Side-chain substitutions in a nanobody directed at an OmpR/PhoB-type domain

The target was an OmpR/PhoB-type domain-containing protein from Actinomycetes, possibly a single domain of it, with this sequence: MHAVATVGRAKEAVGTPDAAGTLRAGGVVMDLGRRRARADGREVVLTATEFDLLSALLRRPGLVHSRERLLSQVWGHTAAAGTRTVDVHVAQVRAKLGDASPIRTVRGVGYTADA

The starting design was a nanobody of 122 residues: EVQLVESGGGLVQPGGSLRLSCAASGFGFDIIQSGWFRQAPGQEREFVAWISQEDGETYYSDSAKGRFTISRDNAKNTVYLQMNSLKPEDTGVYFCAKEVWDLRTKLGRMSWGQGTQVTVSS

Modelled complex:
Amino acid sequence: MHAVATVGRAKEAVGTPDAAGTLRAGGVVMDLGRRRARADGREVVLTATEFDLLSALLRRPGLVHSRERLLSQVWGHTAAAGTRTVDVHVAQVRAKLGDASPIRTVRGVGYTADA
Amino acid sequence: EVQLVESGGGLVQPGGSLRLSCAASGFGFDIIQSGWFRQAPGQEREFVAWISQEDGETYYSDSAKGRFTISRDNAKNTVYLQMNSLKPEDTGVYFCAKEVWDLRTKLGRMSWGQGTQVTVSS
């Protein structure tokens, strides 16, 4: 009797990354476990906040996130920063990703990532 | 489509001043926000200053606060950076960035200028 259930590797990521724990949008690839990002094959060095911001957008491609939602999701509780810190961090992430950036602005609403 | 042209860089002694400008040309867009980033050799681009074209609210990095002033002229699609009390640490290539709203697609994306060199040295 060798119907031993395959011991499941219990390391499946919570959320919507692929089976390897990777988020992708066009040429942008995020390794969630190692917290590394690449853009068109080039390593991109993101701060912890920048990484969390980009991953928040890439987990829900096409969803438009308000500045307030991003502030809450990424900064948690940070009244001193205000919503303008979101704009500046998005701009910095776009700068680091260059032409590979999937981030779009929806005027008057917030930010989204292309699929 | 949209083209960004920076100007105003140069060589200046410590304590000096420079005024950068960046004009957007083309059609079919609005500018939502504009700013300046700078890059020293071997470094990532770093944020300097940001302005909303719509309401004029500004935001500065800690290193820029009190020394640099960002301003806009919406009629000319132009953003300016007045840099006073310049230090050797301010040396780098200064890039204009604009968030460009495409009137046809109703989506915004960043556009970048080619950069203008600022050198602060005695």
């Amino acid at each position: 009797m060798h119907a031993v259930a395959t011991v499941g590797r219990a390391k499946e990521a919570v959320g919507t990354p692929d089976a390897a724990g990777t988020l992708r949008a066009g040429g942008v690839v995020m390794d969630l476990g190692r917290r590394r990002a690449r853009a068109d094959g080039r390593e991109v060095v993101l701060t912890a906040t920048e990484f969390d911001l980009l991953s928040a957008l890439l987990r829900r491609p096409g969803l438009v996130h308000s500045r307030e939602r991003l502030l809450s999701q990424v900064w948690g509780h940070t009244a001193a920063a205000g919503t303008r810190t979101v704009d500046v961090h998005v701009a910095q992430v776009r700068a680091k990703l260059g032409d590979a950036s999937p981030i779009r602005t929806v005027r008057g609403v917030g930010y989204t990532a292309d699929a | 489509e949209v083209q960004l042209v920076e100007s105003g860089g140069g060589l200046v002694q410590p304590g000096g001043s420079l005024r950068l400008s960046c004009a957007a040309s083309g059609f079919g867009f609005d500018i939502i926000q504009s700013g300046w980033f700078r890059q020293a050799p071997g470094q990532e681009r770093e944020f300097v200053a940001w302005i909303s074209q719509e309401d004029g609210e500004t935001y500065y990095s800690d290193s820029a606060k009190g020394r640099f002033t960002i301003s806009r002229d919406n009629a000319k699609n132009t953003v300016y950076l007045q840099m006073n009390s310049l230090k050797p640490e301010d040396t780098g290539v200064y890039f204009c960035a604009k968030e460009v709203w495409d009137l046809r697609t109703k989506l915004g994306r960043m556009s970048w200028g080619q950069g203008t060199q600022v050198t602060v040295s005695s």

Every structure and binding outcome described here was computed, and none was measured. Residues are numbered sequentially along each chain, without an antibody numbering scheme.

The nanobody sat across a helix and a neighboring strand of the target. Its framework residues F37, F47 and W112, together with W50, Y59 and M110 from its loops, covered the helical face formed by the target's V88, A91, Q92 and A95. Around this patch, acidic binder residues paired with target arginines: D30 with R107, D55 and E57 with R84, and E99 with R94. The backbone of the binder's G108 hydrogen-bonded to the target's R94 and T105. Each round made a substitution in the working design, meaning the best design up to that point.

1. E99Y replaced a CDR3 glutamate that formed a salt bridge with the target's R94 and both hydrogen-bonded to and rested against its T105. The substitution was predicted to render the binder far less potent than the starting design, which was kept. The variant could not be placed on the target with confidence. Presumably the ring lacked the charge to pair with R94 and was too large for the site.

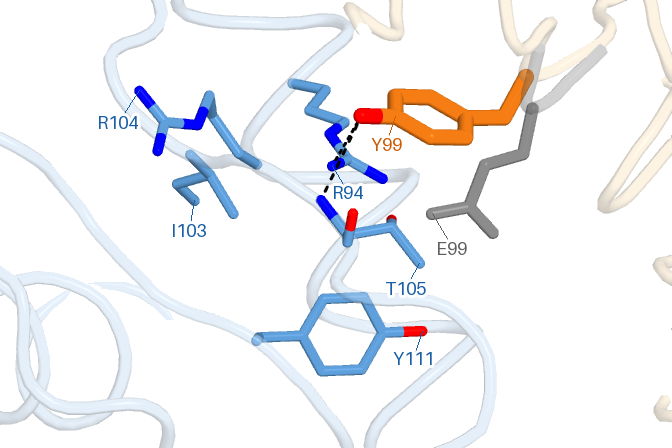
E99Y is shown with the old side chain in gray, the new one in orange, and target residues R94, I103, R104, T105 and Y111 in blue. Only one of the repeated predictions is pictured each time, with dashes for its possible hydrogen bonds; the text goes by what most predictions agree on, which may be fewer bonds.

2. K106G removed a CDR3 side chain that had no consistent contact with the target. The computed reading was a probable loss in affinity, and the lysine stayed. Glycine made no consistent contact either, so the contacts offered no explanation. It may have made the loop too flexible to hold its binding shape.

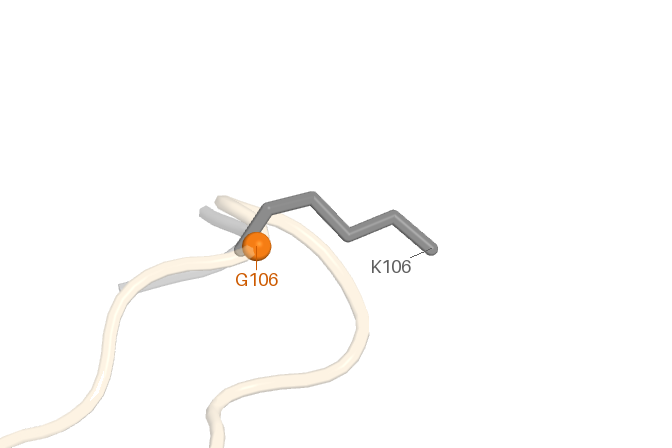
K106G is shown in the binder, with no target residue near enough to be drawn.

3. E99H put histidine in place of the CDR3 glutamate linking the target's R94 and T105. Introducing it was predicted to lower binding sharply, and it was discarded. No reliable bound arrangement emerged. Histidine can form hydrogen bonds, but its mostly neutral ring was probably no substitute for a carboxylate beside an arginine.

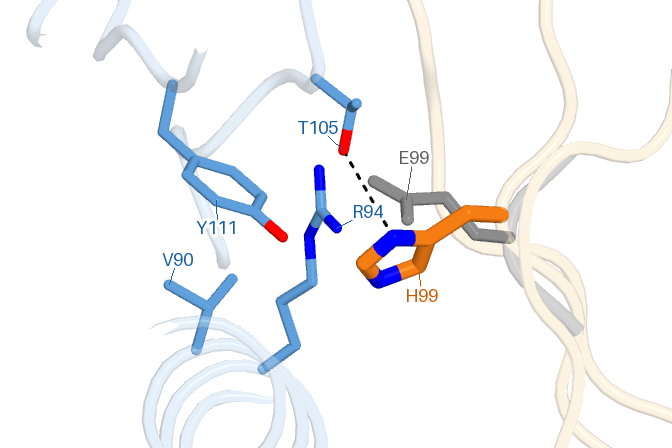
E99H is shown beside target residues V90, R94, T105 and Y111.

4. Y59F took the hydroxyl from a CDR2 tyrosine that lay against the target's V88. Per the model, recognition probably remained intact, and the working design was unchanged. Phenylalanine still met V88 and also touched the target's R84, which suggested that the ring did the packing without much help from the hydroxyl.

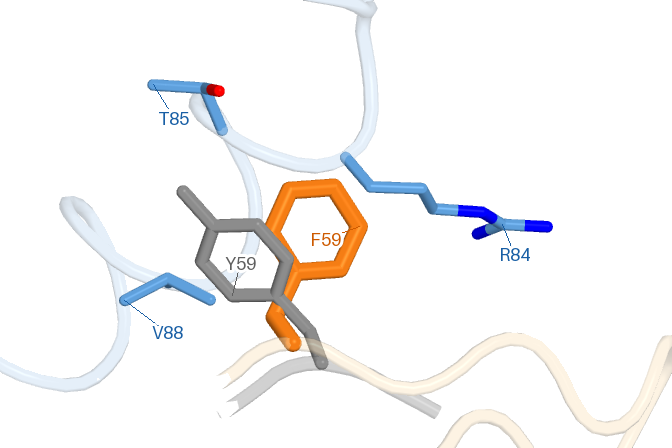
Y59F is shown with target residues R84, T85 and V88.

5. R109D reversed the charge of a CDR3 residue that only grazed the target's R94. The modelled complex was likely tighter, and this variant became the working design. The aspartate formed a salt bridge with R94. The gain could have come from that pairing, or simply from removing a positive charge next to an arginine-rich surface.

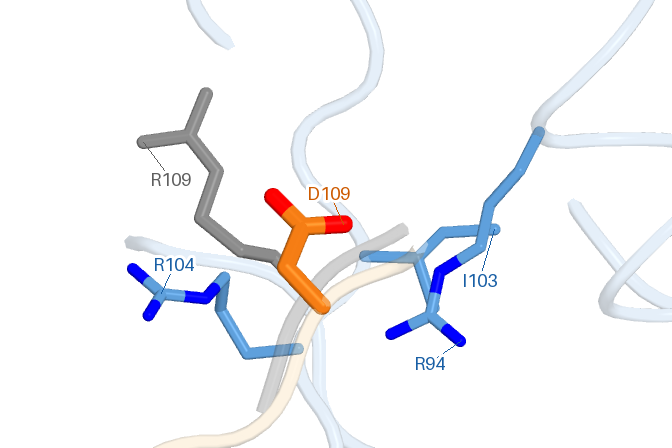
R109D is shown with target residues R94, I103 and R104.

6. W50M exchanged a CDR2 tryptophan, which covered the target's V88 and A91, for a slimmer nonpolar side chain. Predicted binding held, and with no gain the tryptophan stayed. Methionine reached A91 but not V88, and the binder's Q33 lost its contact with the target's D87. Partial coverage of this nonpolar patch was apparently enough.

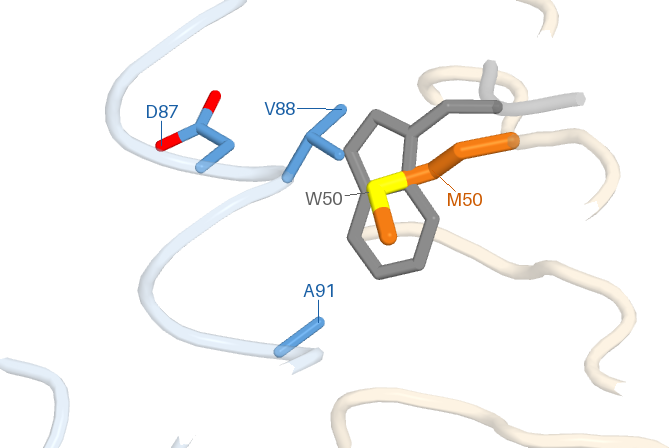
W50M is shown beside target residues D87, V88 and A91.

7. E54L placed leucine at a CDR2 position where glutamate had no lasting contact with the target. It was expected to leave the binder less potent than the working design and was dropped. Leucine found no steady partner either, leaving the cause unclear. The lost negative charge may have supplied a longer-range attraction to the target's arginines.

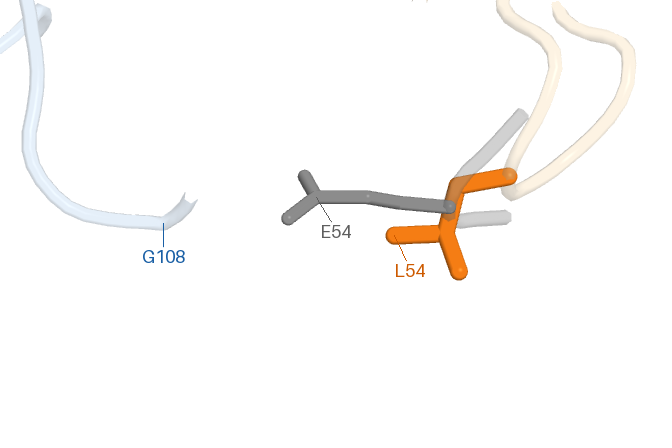
E54L is shown near the target's G108.

8. Y59F was tried again, now alongside R109D, where the binder's tyrosine touched both R84 and V88 of the target. The prediction indicated probably no real difference in affinity, and tyrosine was retained. Phenylalanine kept only the V88 contact. Packing against R84 had thus come in one round and gone in another, with little apparent consequence.

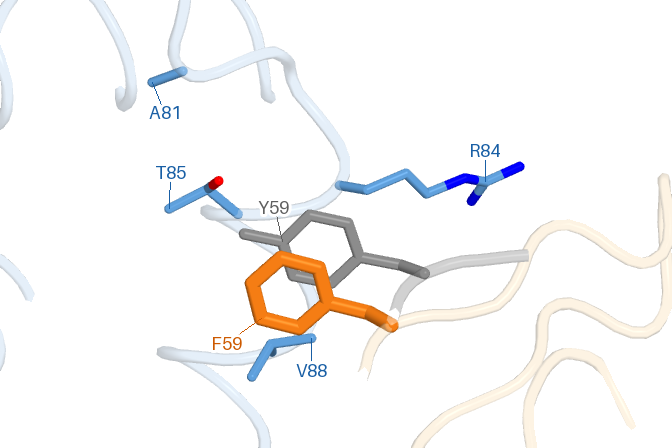
Y59F is shown with target residues A81, R84, T85 and V88.

9. E99F set a wholly nonpolar ring where the CDR3 glutamate engaged the target's R94 and T105. Introducing it lowered computed binding greatly, so the glutamate remained. The model could not settle on a bound position. Phenylalanine offered neither the salt bridge nor the side-chain hydrogen bond, although lost charge and added bulk could not be separated as causes.

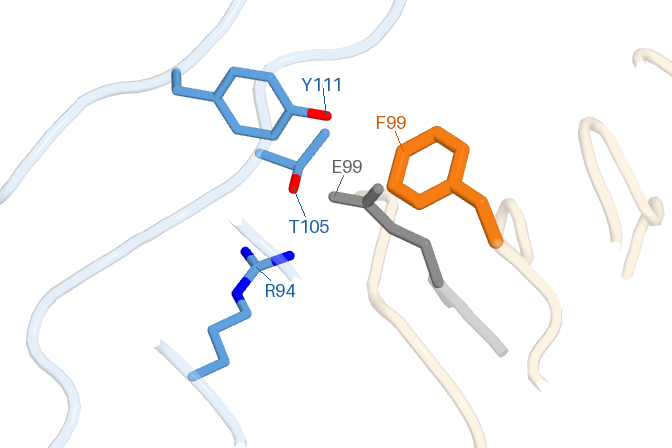
E99F is shown beside target residues R94, T105 and Y111.

10. I32Y enlarged a CDR1 isoleucine that leaned on the target's R107. Per the model, it probably impaired recognition severely, and it was not kept. Yet the tyrosine hydrogen-bonded to the target's R67 and lay against R67, T105 and R107. These added contacts did not explain the loss; perhaps accommodating the ring strained the fit nearby.

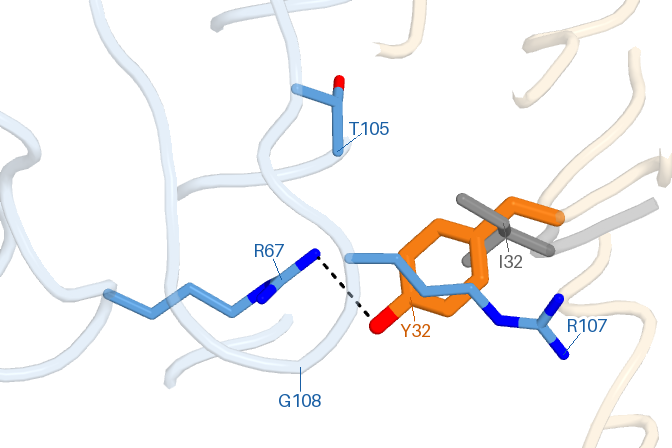
I32Y is shown with target residues R67, T105, R107 and G108.

11. I32R gave a long, positively charged side chain to the same CDR1 position, where isoleucine met the target's R107. The predicted complex was likely far looser, and the working design stood. The new arginine lay close to R107, and the binder's W101 lost contact with the target's V106. Repulsion between like charges was a plausible cause, possibly compounded by size.

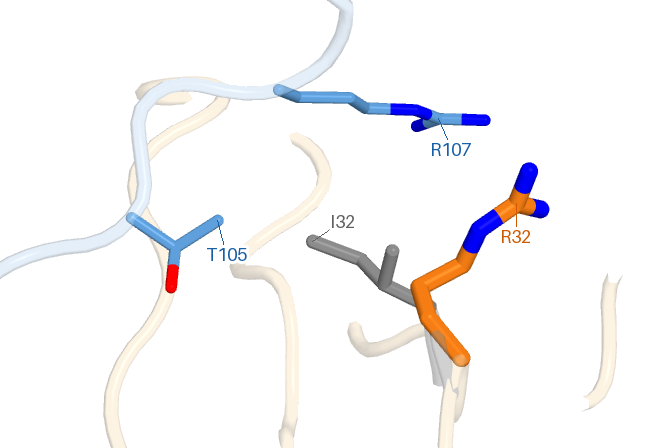
I32R is shown beside target residues T105 and R107.

12. E57Q neutralized a CDR2 glutamate that formed a salt bridge with the target's R84. Binding held in the prediction, and the substitution was not carried forward. Glutamine only brushed R84. The bridge may have been dispensable because the binder's D55 could pair with the same arginine.

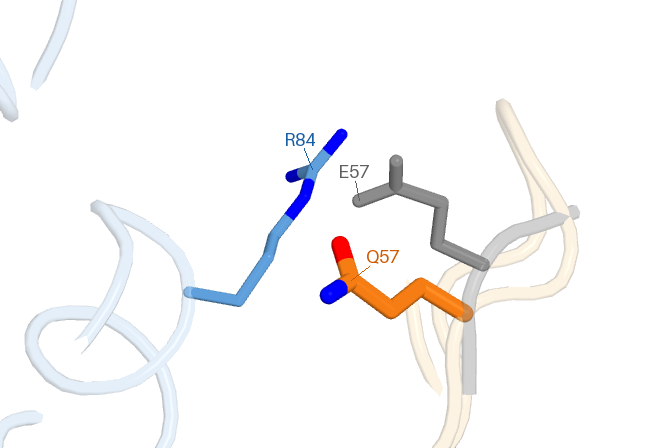
E57Q is shown with the target's R84.

13. W101Y reduced the size of a CDR3 aromatic residue that lay over the target's V106 and R107. The binder was predicted to be about equally potent, and tryptophan stayed. Tyrosine contacted only R107, while the binder's D109 gained a contact with the target's R104. The smaller ring seemed sufficient, or the new contact offset the lost one.

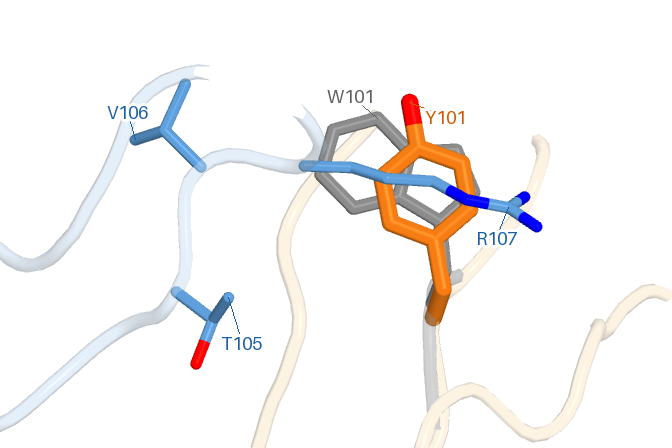
W101Y is shown with target residues T105, V106 and R107.

14. I32L swapped the CDR1 isoleucine resting on the target's R107 for its isomer. The calculation pointed to a probable gain in affinity, and I32L joined R109D in the working design. Leucine rested on the same arginine, so no new partner accounted for the gain. Moving the branch one carbon farther from the backbone may have eased the fit without adding bulk or charge.

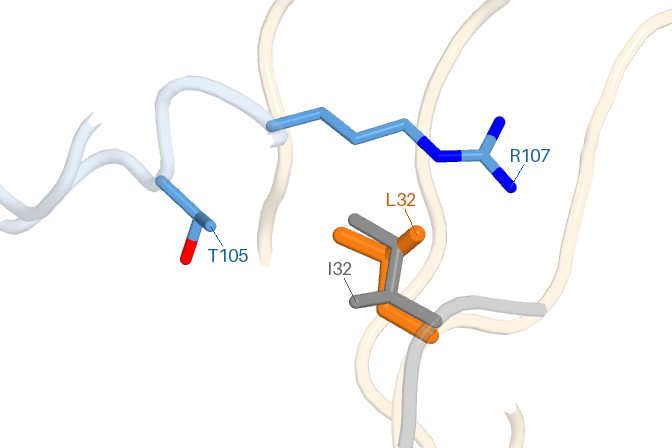
I32L is shown beside target residues T105 and R107.

15. S52Y replaced a small CDR2 serine that, in the working design, hydrogen-bonded to the target's R84. Introducing it was expected to lower binding, and serine was kept. Tyrosine pressed against the target's R84 and D87 and hydrogen-bonded to D87. Elsewhere, the binder's E44 came to touch the target's K96, and the binder's Q33 lost a hydrogen bond to the target's Y111. These scattered changes suggested that the ring had nudged the nanobody into a less favorable position.

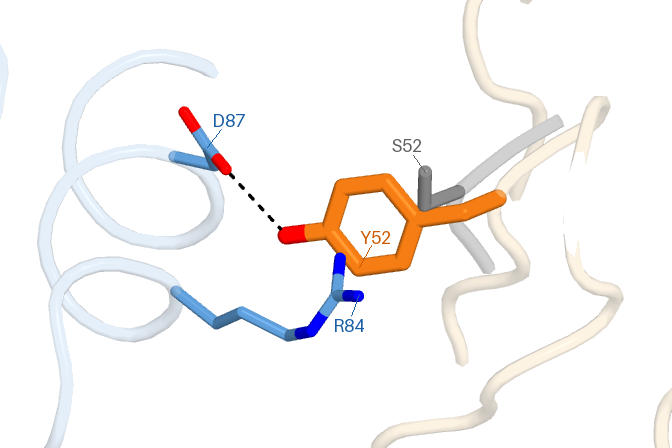
S52Y is shown with target residues R84 and D87.

16. E99D shortened by one methylene the CDR3 acid that bridged to the target's R94 and hydrogen-bonded to its T105. Per the model, it probably enhanced recognition, and it entered the working design with I32L and R109D. Aspartate preserved the glutamate's interactions, while the binder's L32 newly met the target's T105 and the binder's L107 met the target's R104. The shorter acid may have let the surrounding loops settle closer to the strand.

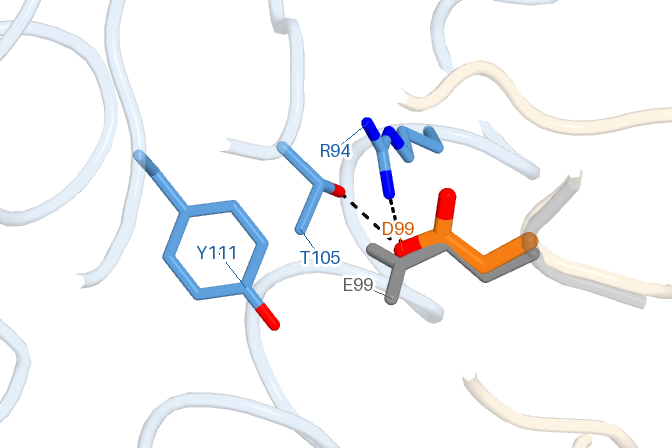
E99D is shown beside target residues R94, T105 and Y111.

17. K106Q removed the charge from a CDR3 lysine that by then lightly touched the target's T105. The modelled complex was likely no tighter or looser, and the working design was unchanged. Glutamine had no regular partner, though the binder's Y59 gained a hydrogen bond to the backbone of the target's T85. Read with K106G, this suggested that having a side chain here mattered more than having a charge.

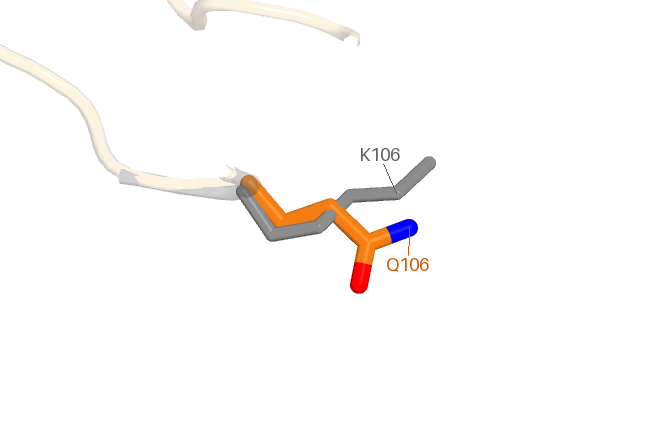
K106Q is shown in the binder, with no target residue close enough to appear.

18. D109S put a small neutral residue in place of the CDR3 aspartate, which now only skirted the target's R94, I103 and R104. Computed binding held, and aspartate was retained. Serine made similarly faint contact with R94 and R104. The earlier benefit of R109D therefore probably owed more to removing the arginine than to forming a salt bridge, although the surrounding design had changed in between.

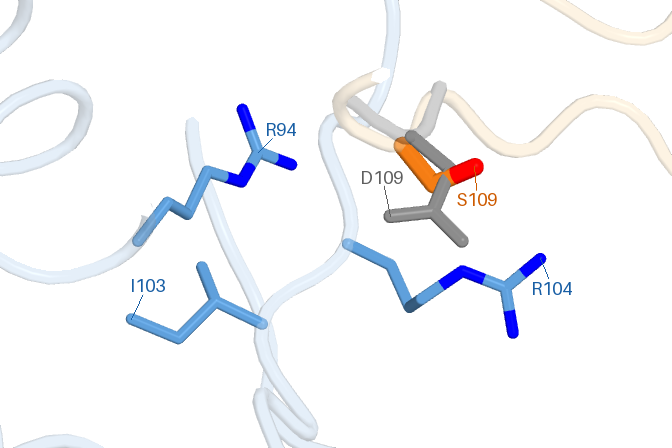
D109S is shown with target residues R94, I103 and R104.

The best design overall carried I32L, E99D and R109D. It was predicted to bind far better than the starting design, and its interface was modelled with confidence. Its sequence was: EVQLVESGGGLVQPGGSLRLSCAASGFGFDILQSGWFRQAPGQEREFVAWISQEDGETYYSDSAKGRFTISRDNAKNTVYLQMNSLKPEDTGVYFCAKDVWDLRTKLGDMSWGQGTQVTVSS

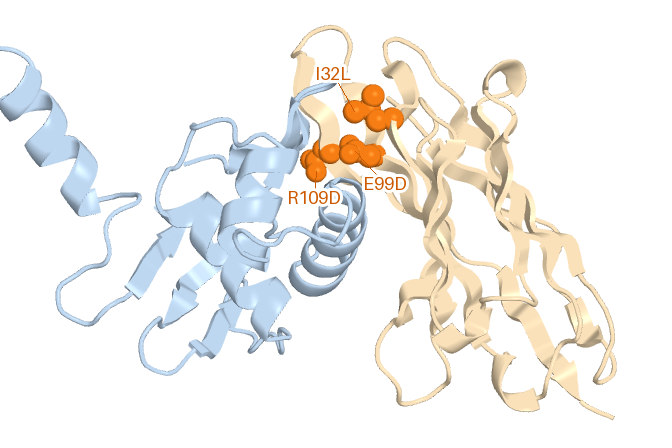
The whole final complex is shown with the target in pale blue, the binder in pale orange, and the side chains that differ from the start as orange spheres.

The predictions favored a binder that covered the target's helix with nonpolar side chains and met the surrounding arginines with acids. The binder's F37, F47, W50, Y59, M110 and W112 supplied the cover, although only positions 50 and 59 among these were varied. In the final design, its D30 and E54 paired with the target's R107, and its D55 and E57 with the target's R84. The most demanding binder positions lay by the target's strand. Position 99 called for an acid to engage the target's R94 and T105, with aspartate preferred, and position 32 called for a moderate aliphatic side chain against the target's R107, with leucine preferred. At position 109, aspartate was favored over arginine, and serine served about as well.

The predictions tolerated, one at a time, methionine at binder position 50, glutamine at 57 or 106, phenylalanine at 59 and tyrosine at 101. They argued against rings at 99, tyrosine or arginine at 32, tyrosine at 52, leucine in place of the acid at 54, and glycine at 106. On this surface they favored suitable charge and small adjustments of shape over larger side chains that merely touched more of the target.